The target was a bacterial RNA methyltransferase.

Target sequence: MPYDPGLAERLGAVVSRKSGMVEKKMFGGIGWMLNGNMCVGVYKDFLIIRVGEKKSASLSDEDGVRPMDITGKPMKGWLMVSPDGYEEDKALKNFGKAAVDFVKTLPEKE

Starting nanobody binder, numbered sequentially along the chain: QVQLQESGGGLVQPGGSLRLSCAASGFTFGNFFMNWVRQAPGEGREWVSSINPGGDYTYYADSVKGRFTIARDNVKNTLYLLMDSLKSDDTAVYYCAREGFNPERGNFYFVSWGQGTQVTVSS

A model of the two together, with the target as the first chain:
Amino acid sequence: MPYDPGLAERLGAVVSRKSGMVEKKMFGGIGWMLNGNMCVGVYKDFLIIRVGEKKSASLSDEDGVRPMDITGKPMKGWLMVSPDGYEEDKALKNFGKAAVDFVKTLPEKE
Amino acid sequence: QVQLQESGGGLVQPGGSLRLSCAASGFTFGNFFMNWVRQAPGEGREWVSSINPGGDYTYYADSVKGRFTIARDNVKNTLYLLMDSLKSDDTAVYYCAREGFNPERGNFYFVSWGQGTQVTVSS
Repeated sequence: MPYDPGLAERLGAVVSRKSGMVEKKMFGGIGWMLNGNMCVGVYKDFLIIRVGEKKSASLSDEDGVRPMDITGKPMKGWLMVSPDGYEEDKALKNFGKAAVDFVKTLPEKE
Repeated sequence: QVQLQESGGGLVQPGGSLRLSCAASGFTFGNFFMNWVRQAPGEGREWVSSINPGGDYTYYADSVKGRFTIARDNVKNTLYLLMDSLKSDDTAVYYCAREGFNPERGNFYFVSWGQGTQVTVSS
């Protein structure tokens, strides 16, 4: 598996009930799109969240949180979370909620 | 200009070993997750292994776990795949690949890869 199936199952349980949420499998990962905008995902054993620039700054001190820099430089408004940061279900739920709260404010895409 | 060039393929007997190399240039190699992907004749591309920028997290497809080892040398800008206990099912062209992420579409994709190196496990 190119991504952690246990994390993917847990993350799906957190976000799949939201209206407009659609799971999308991709080569190298799995993501959940909210109204056409990527919201959360799994890349290897990292949790990926789109929380916006303001929330990214406030979450930066949390355990396991790091910039999303898969493309070689940090992407503003996106974070990666290592296993240490999402080990507890409460933390995973809070990260998922933070991403949903931000992404639901974005213009709908196809 | 991003360039990835694989080498080290060849013809090997079942149970044999090979070490593949991928020389990288045109980007800051040490900042990227790197991947090995293979394609057997008449089949789609199959992800084989990945390694994070620091080299401390490695990932393997179930079909190669315990037999293949991915490594990187960020000083030499080179990605490696050590293949042991090779089987006929490992016959394929092997590519090293760099992932990209499209923030507008919210998807991961392989943005760059090399020409590939042929691995043939005969008999």

All structures and binding outcomes described here were computed rather than measured.

In the first step, binding with Y59N/F108E was predicted to worsen. The substitutions replaced aromatic side chains in the binder's CDR2 and CDR3 loops with smaller, polar ones. Neither design could be placed reliably on the target, so no contacts explained the decline. The starting sequence remained the parent, the best design so far and the basis for the next step.

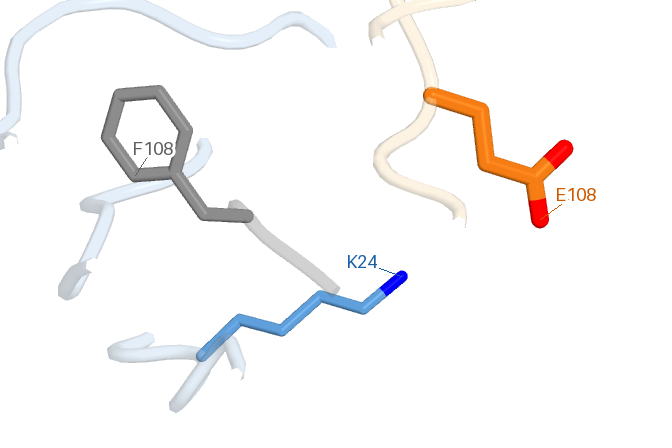
F108E near target Lys24, with the old binder overlaid on the new pose, the old side chain gray, the new one orange and the target blue. Here and below, any dashes link polar atoms that lie close in one sampled model; a bond that most other predictions lack is treated as absent in the text.

N35W/F108I, in CDR1 and CDR3, was predicted to disfavor binding. It introduced a bulky indole at position 35 and a branched aliphatic side chain at 108. The binding geometry was still uncertain, leaving the cause unknown, and the pair was dropped.

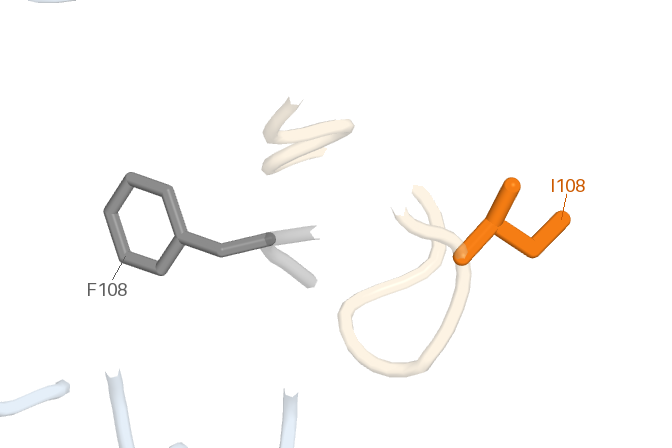
F108I, with the old binder overlaid on the new pose and no target residue near enough to draw.

With N31V/N107Y, binding was expected to stay about level with the parent. Exchanging these two loop asparagines for more hydrophobic residues produced no well-defined complex, and neither substitution was kept.

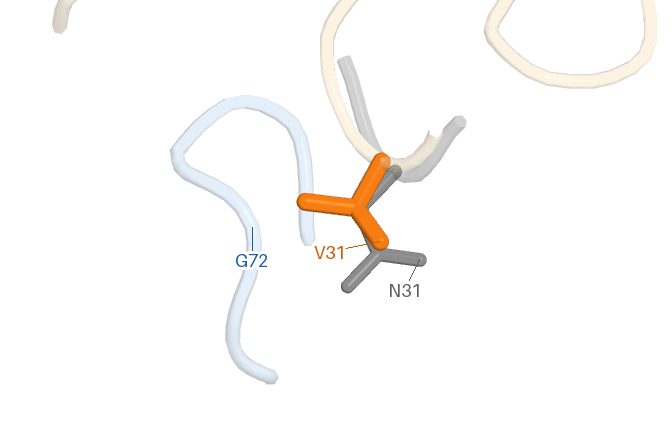
N31V beside target Gly72.

The F33W variant showed greatly improved binding in the prediction. Whereas the Phe33 parent had no reliable placement, Trp33 in CDR1 lay against target Tyr43, Phe46, Ile70 and Met80 and formed a hydrogen bond to target Asp69. An indole offers both a broad nonpolar face and an NH donor, which probably suited this hydrophobic patch with an acidic neighbor. The variant became the parent.

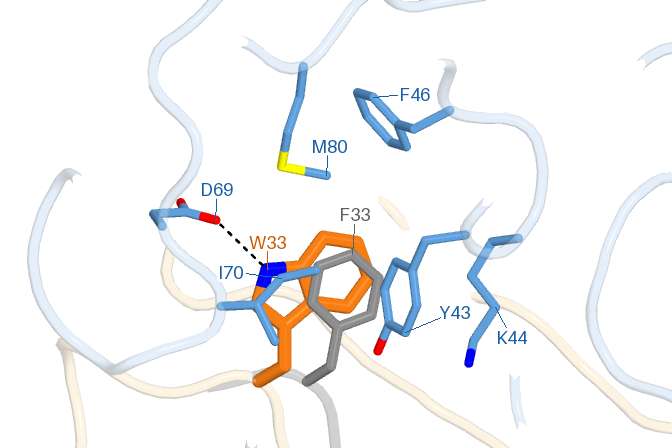
F33W among target Tyr43, Phe46, Asp69, Ile70 and Met80.

Binding with F32N/E99D was predicted to improve. Binder Phe32 had rested on target Thr71 and Gly72, which Asn32 only grazed, and its CDR1 neighbor Asn31 lost a hydrogen bond to the Gly72 backbone. In CDR3, the shorter Asp99 preserved the packing and hydrogen bond that Glu99 had made with target Tyr43, but no longer reached target Ile70. These losses did not explain the gain, and neither substitution could be credited alone. Both were carried forward.

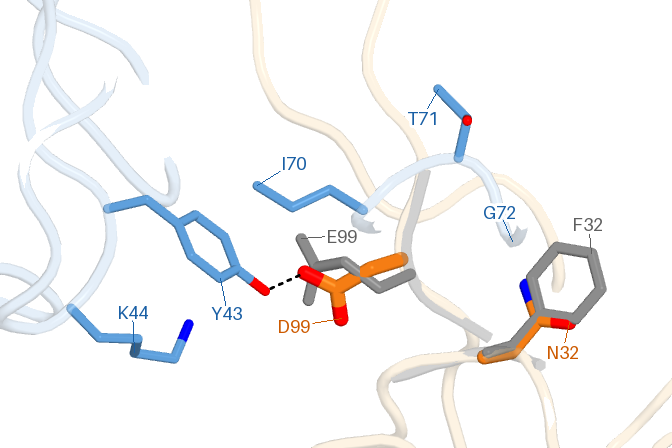
F32N/E99D with target Tyr43, Lys44, Ile70, Thr71 and Gly72.

F101Y, within CDR3, disfavored binding in the model. Binder Phe101 had nestled among target Met38, Met68, Ile70, Met75 and Trp78, and tyrosine retained all of these except Met38. Its hydroxyl may have been costly to accommodate in such nonpolar surroundings. Phe101 was kept.

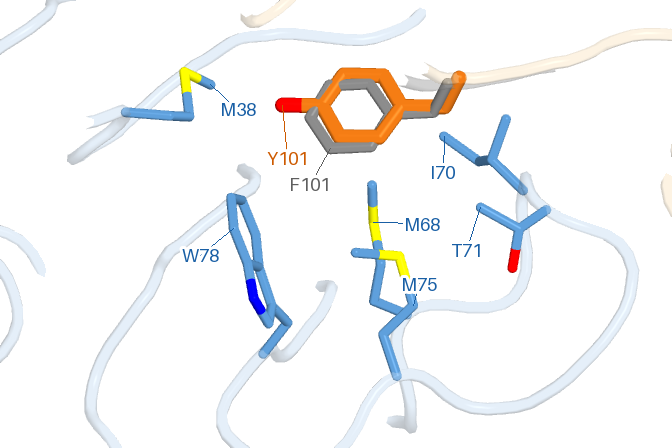
F101Y among target Met38, Met68, Ile70, Met75 and Trp78.

Once F101W was introduced, binding was expected to fall far below that of the parent. The larger ring gained target Thr71 but lost Trp78, suggesting that it sat differently in the pocket. A new salt bridge between binder Asp56 and target Arg66 evidently did not compensate, and the parent stood.

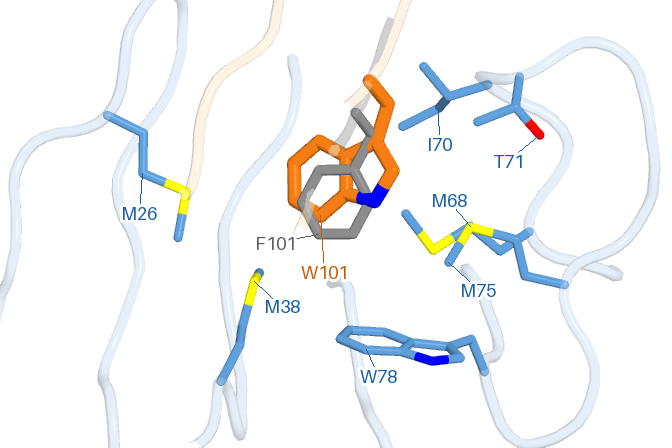
F101W with target Met38, Met68, Ile70, Thr71, Met75 and Trp78.

The N107E variant showed improved predicted binding. Asn107 in CDR3 had only brushed target Met26, whereas Glu107 lay against both Met26 and Lys24 and formed a salt bridge with the lysine. The extra methylene and the negative charge probably turned a marginal position into a useful one. This variant became the parent.

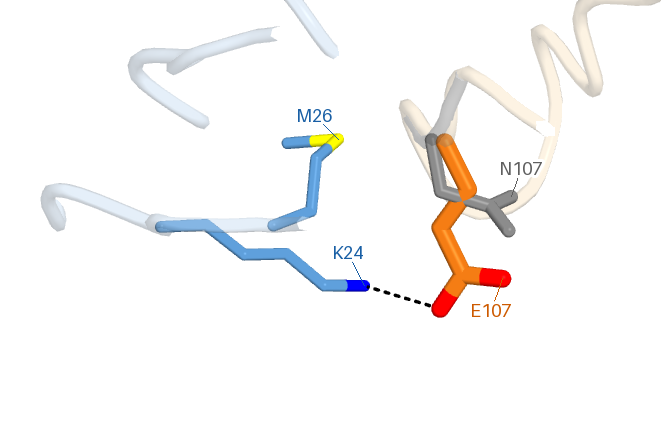
N107E beside target Lys24 and Met26.

Binding with W33F/D99E, which restored two starting residues, worsened sharply in the prediction. Binder Phe33 still met target Tyr43, Phe46, Ile70 and Met80, but lost the packing and hydrogen bond to Asp69. Binder Glu99 held on to Tyr43 and added a salt bridge to target Lys44. Elsewhere, binder Asn31 regained its bond to the target Gly72 backbone, while binder Phe101 lost Ile70. The earlier F33W step pointed to the missing indole as a likely cause, although this pair could not separate the two effects. Both reversions were discarded.

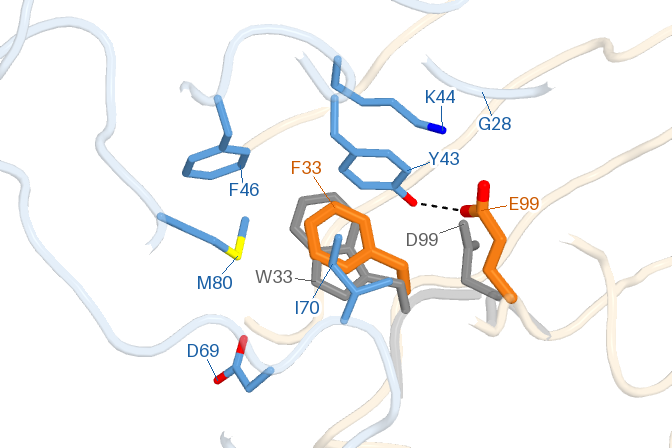
W33F/D99E with target Tyr43, Lys44, Phe46, Asp69, Ile70 and Met80.

W33Y was predicted to disfavor binding strongly. Tyrosine contacted target Tyr43, Lys44 and Phe46 but gave up Asp69, Ile70 and Met80. The binder's framework residues Val37 and Trp47 gained contacts, while its Tyr57 left target Phe46 and its Glu104 lost a salt bridge to target Lys109, suggesting a shift of the whole binder. An aromatic ring bearing a donor was apparently insufficient without the indole's shape, and Trp33 stayed.

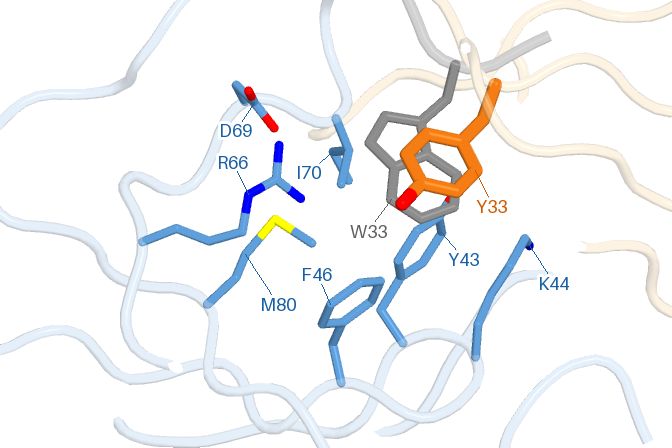
W33Y among target Tyr43, Lys44, Phe46, Asp69, Ile70 and Met80.

With F108H, binding was expected to decrease greatly relative to the parent. Phe108 in CDR3 had covered target Met26, Gly28, Gly29, Tyr43 and Ile70. Histidine touched target Phe27, Gly28 and Tyr43 and bonded to the Phe27 backbone, while binder Glu107 stopped packing against target Lys24. Glycines expose backbone on which a flat ring can rest, and one new hydrogen bond seemed a poor exchange for the lost nonpolar coverage. The substitution was rejected.

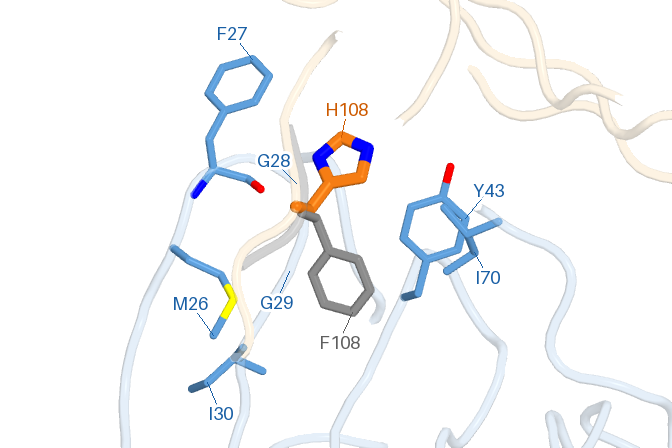
F108H with target Met26, Phe27, Gly28, Gly29, Tyr43 and Ile70.

The D56P/E104R variant showed reduced binding in the model. Asp56 in CDR2 had lightly touched target Arg66, and proline made no consistent contact. In CDR3, Arg104 merely grazed target Lys109, with which Glu104 had formed a salt bridge. Binder Trp47 gained a contact with target Met1. Charge reversal beside a lysine was a plausible cause of the decline, but proline might also have strained its loop. Neither substitution was retained.

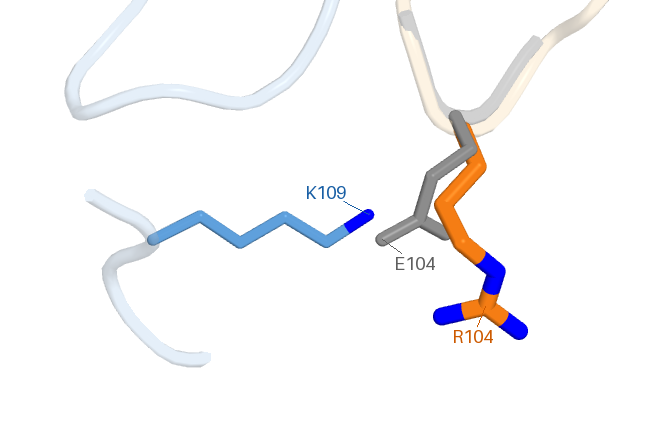
E104R beside target Lys109.

Binding with W33K was computed to worsen severely. With a flexible, charged chain in place of the indole that had spanned the patch around target Tyr43 and Phe46, the binder no longer had a dependable placement. This supported the view that Trp33 anchored the complex, and the parent was unchanged.

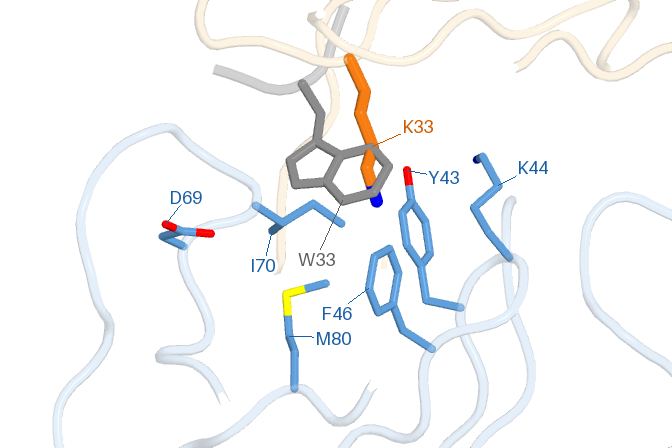
W33K with target Tyr43, Lys44, Phe46, Asp69, Ile70 and Met80.

G106R, in CDR3, strongly disfavored predicted binding. Glycine had only skimmed target Met26, Met33 and Met38. Arginine pressed against target Met33 and Gly36 and hydrogen-bonded to the Gly36 backbone, and binder Trp47 reached target Met1. However, binder Pro103 and Glu107 lost their packing against target Trp78 and Lys24, respectively, and binder Glu104 lost its salt bridge. Making room for the long side chain probably displaced the surrounding loop, and the variant was set aside.

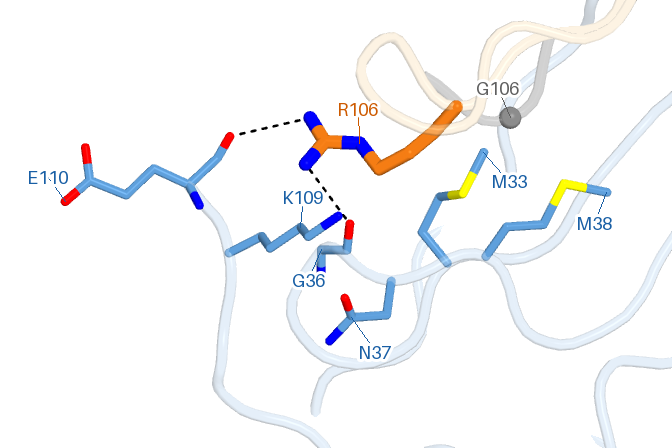
G106R near target Met33, Gly36, Met38 and Lys109.

Once F108M was made, binding was expected to drop far below that of the parent. Methionine kept the contacts of Phe108 except for target Gly29, but neighboring binder Glu107 ceased to pack against target Lys24 and Met26. Hydrophobicity alone thus seemed inadequate, perhaps because the rigid ring also helped to position the loop. Phe108 remained.

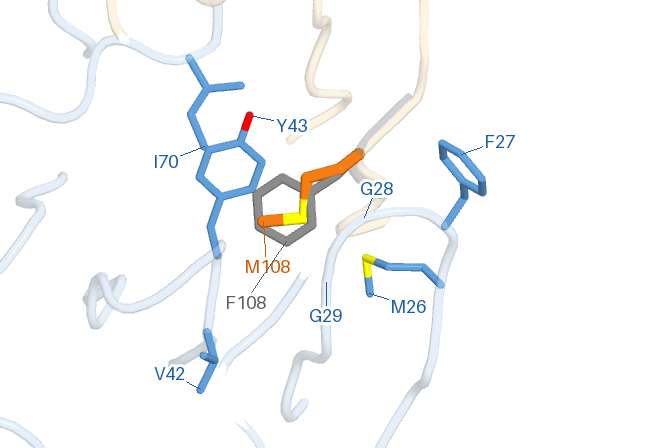
F108M among target Met26, Gly28, Gly29, Tyr43 and Ile70.

The G106Q variant showed reduced predicted binding. Unlike glycine, glutamine settled against target Met33 and hydrogen-bonded to the Met38 backbone. Binder Val37 and Trp47 also gained target Phe27, and binder Asp99 gained target Ile70. Yet binder Phe101 lost target Met38, Met68 and Ile70. As with arginine, a side chain here appeared to gain local contacts at the expense of more valuable ones, and glycine was kept.

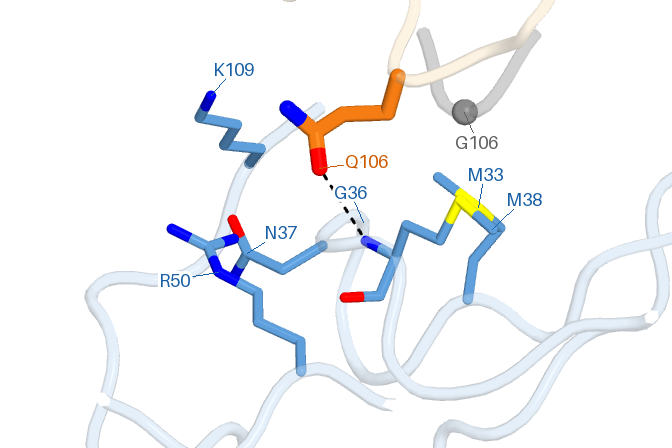
G106Q near target Met33, Gly36, Asn37 and Met38.

Binding with F108P was predicted to worsen greatly. Proline retained only target Met26 and Tyr43, and binder Glu107 again lost its packing against target Lys24. The small ring presumably could not cover the glycine-rich surface and may have constrained the backbone. It was not adopted.

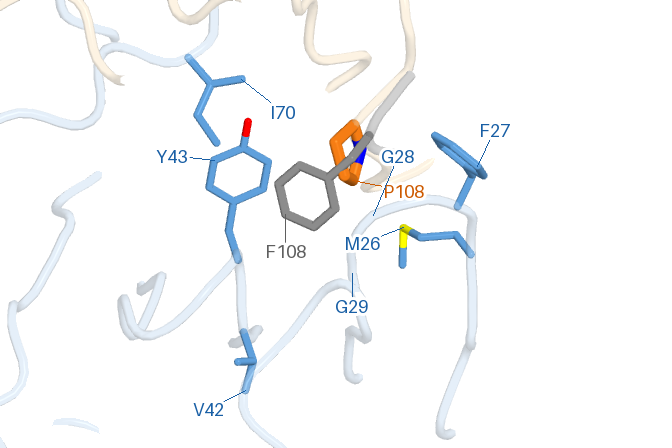
F108P with target Met26, Gly28, Gly29, Tyr43 and Ile70.

The best design overall carried F32N/F33W/E99D/N107E. It had a confidently modelled interface and was predicted to bind far better than the starting nanobody.

Final sequence: QVQLQESGGGLVQPGGSLRLSCAASGFTFGNNWMNWVRQAPGEGREWVSSINPGGDYTYYADSVKGRFTIARDNVKNTLYLLMDSLKSDDTAVYYCARDGFNPERGEFYFVSWGQGTQVTVSS

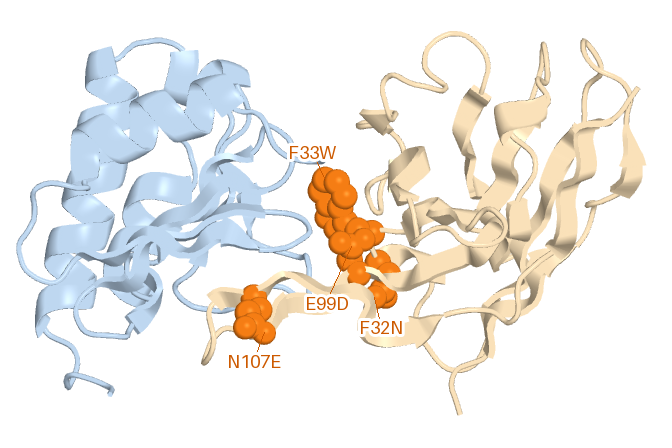
The final complex, with the target pale blue, the binder pale orange and the side chains that differ from the start as orange spheres.

Taken together, the predictions favored three aromatic anchors on the binder, each matched to its site. Position 33 called for tryptophan, covering target Tyr43, Phe46, Ile70 and Met80 while bonding to Asp69. Position 101 called for phenylalanine in the methionine-rich pocket beside target Trp78, and position 108 for another phenylalanine across target Met26, Gly28 and Gly29. Every replacement tried for these residues lowered predicted binding, even when it was aromatic.

Around the anchors, the models favored glutamate at binder position 107, facing target Lys24, and probably at 104, facing target Lys109. Binder Asn32 and Asp99 were supported only as a pair. Binder Tyr57 and Tyr59 hydrogen-bonded to target Arg66 and Asp45, respectively, although neither was tested alone. The predictions argued against long side chains in place of binder Gly106 and, more generally, against gaining a new contact at the cost of those CDR3 already made.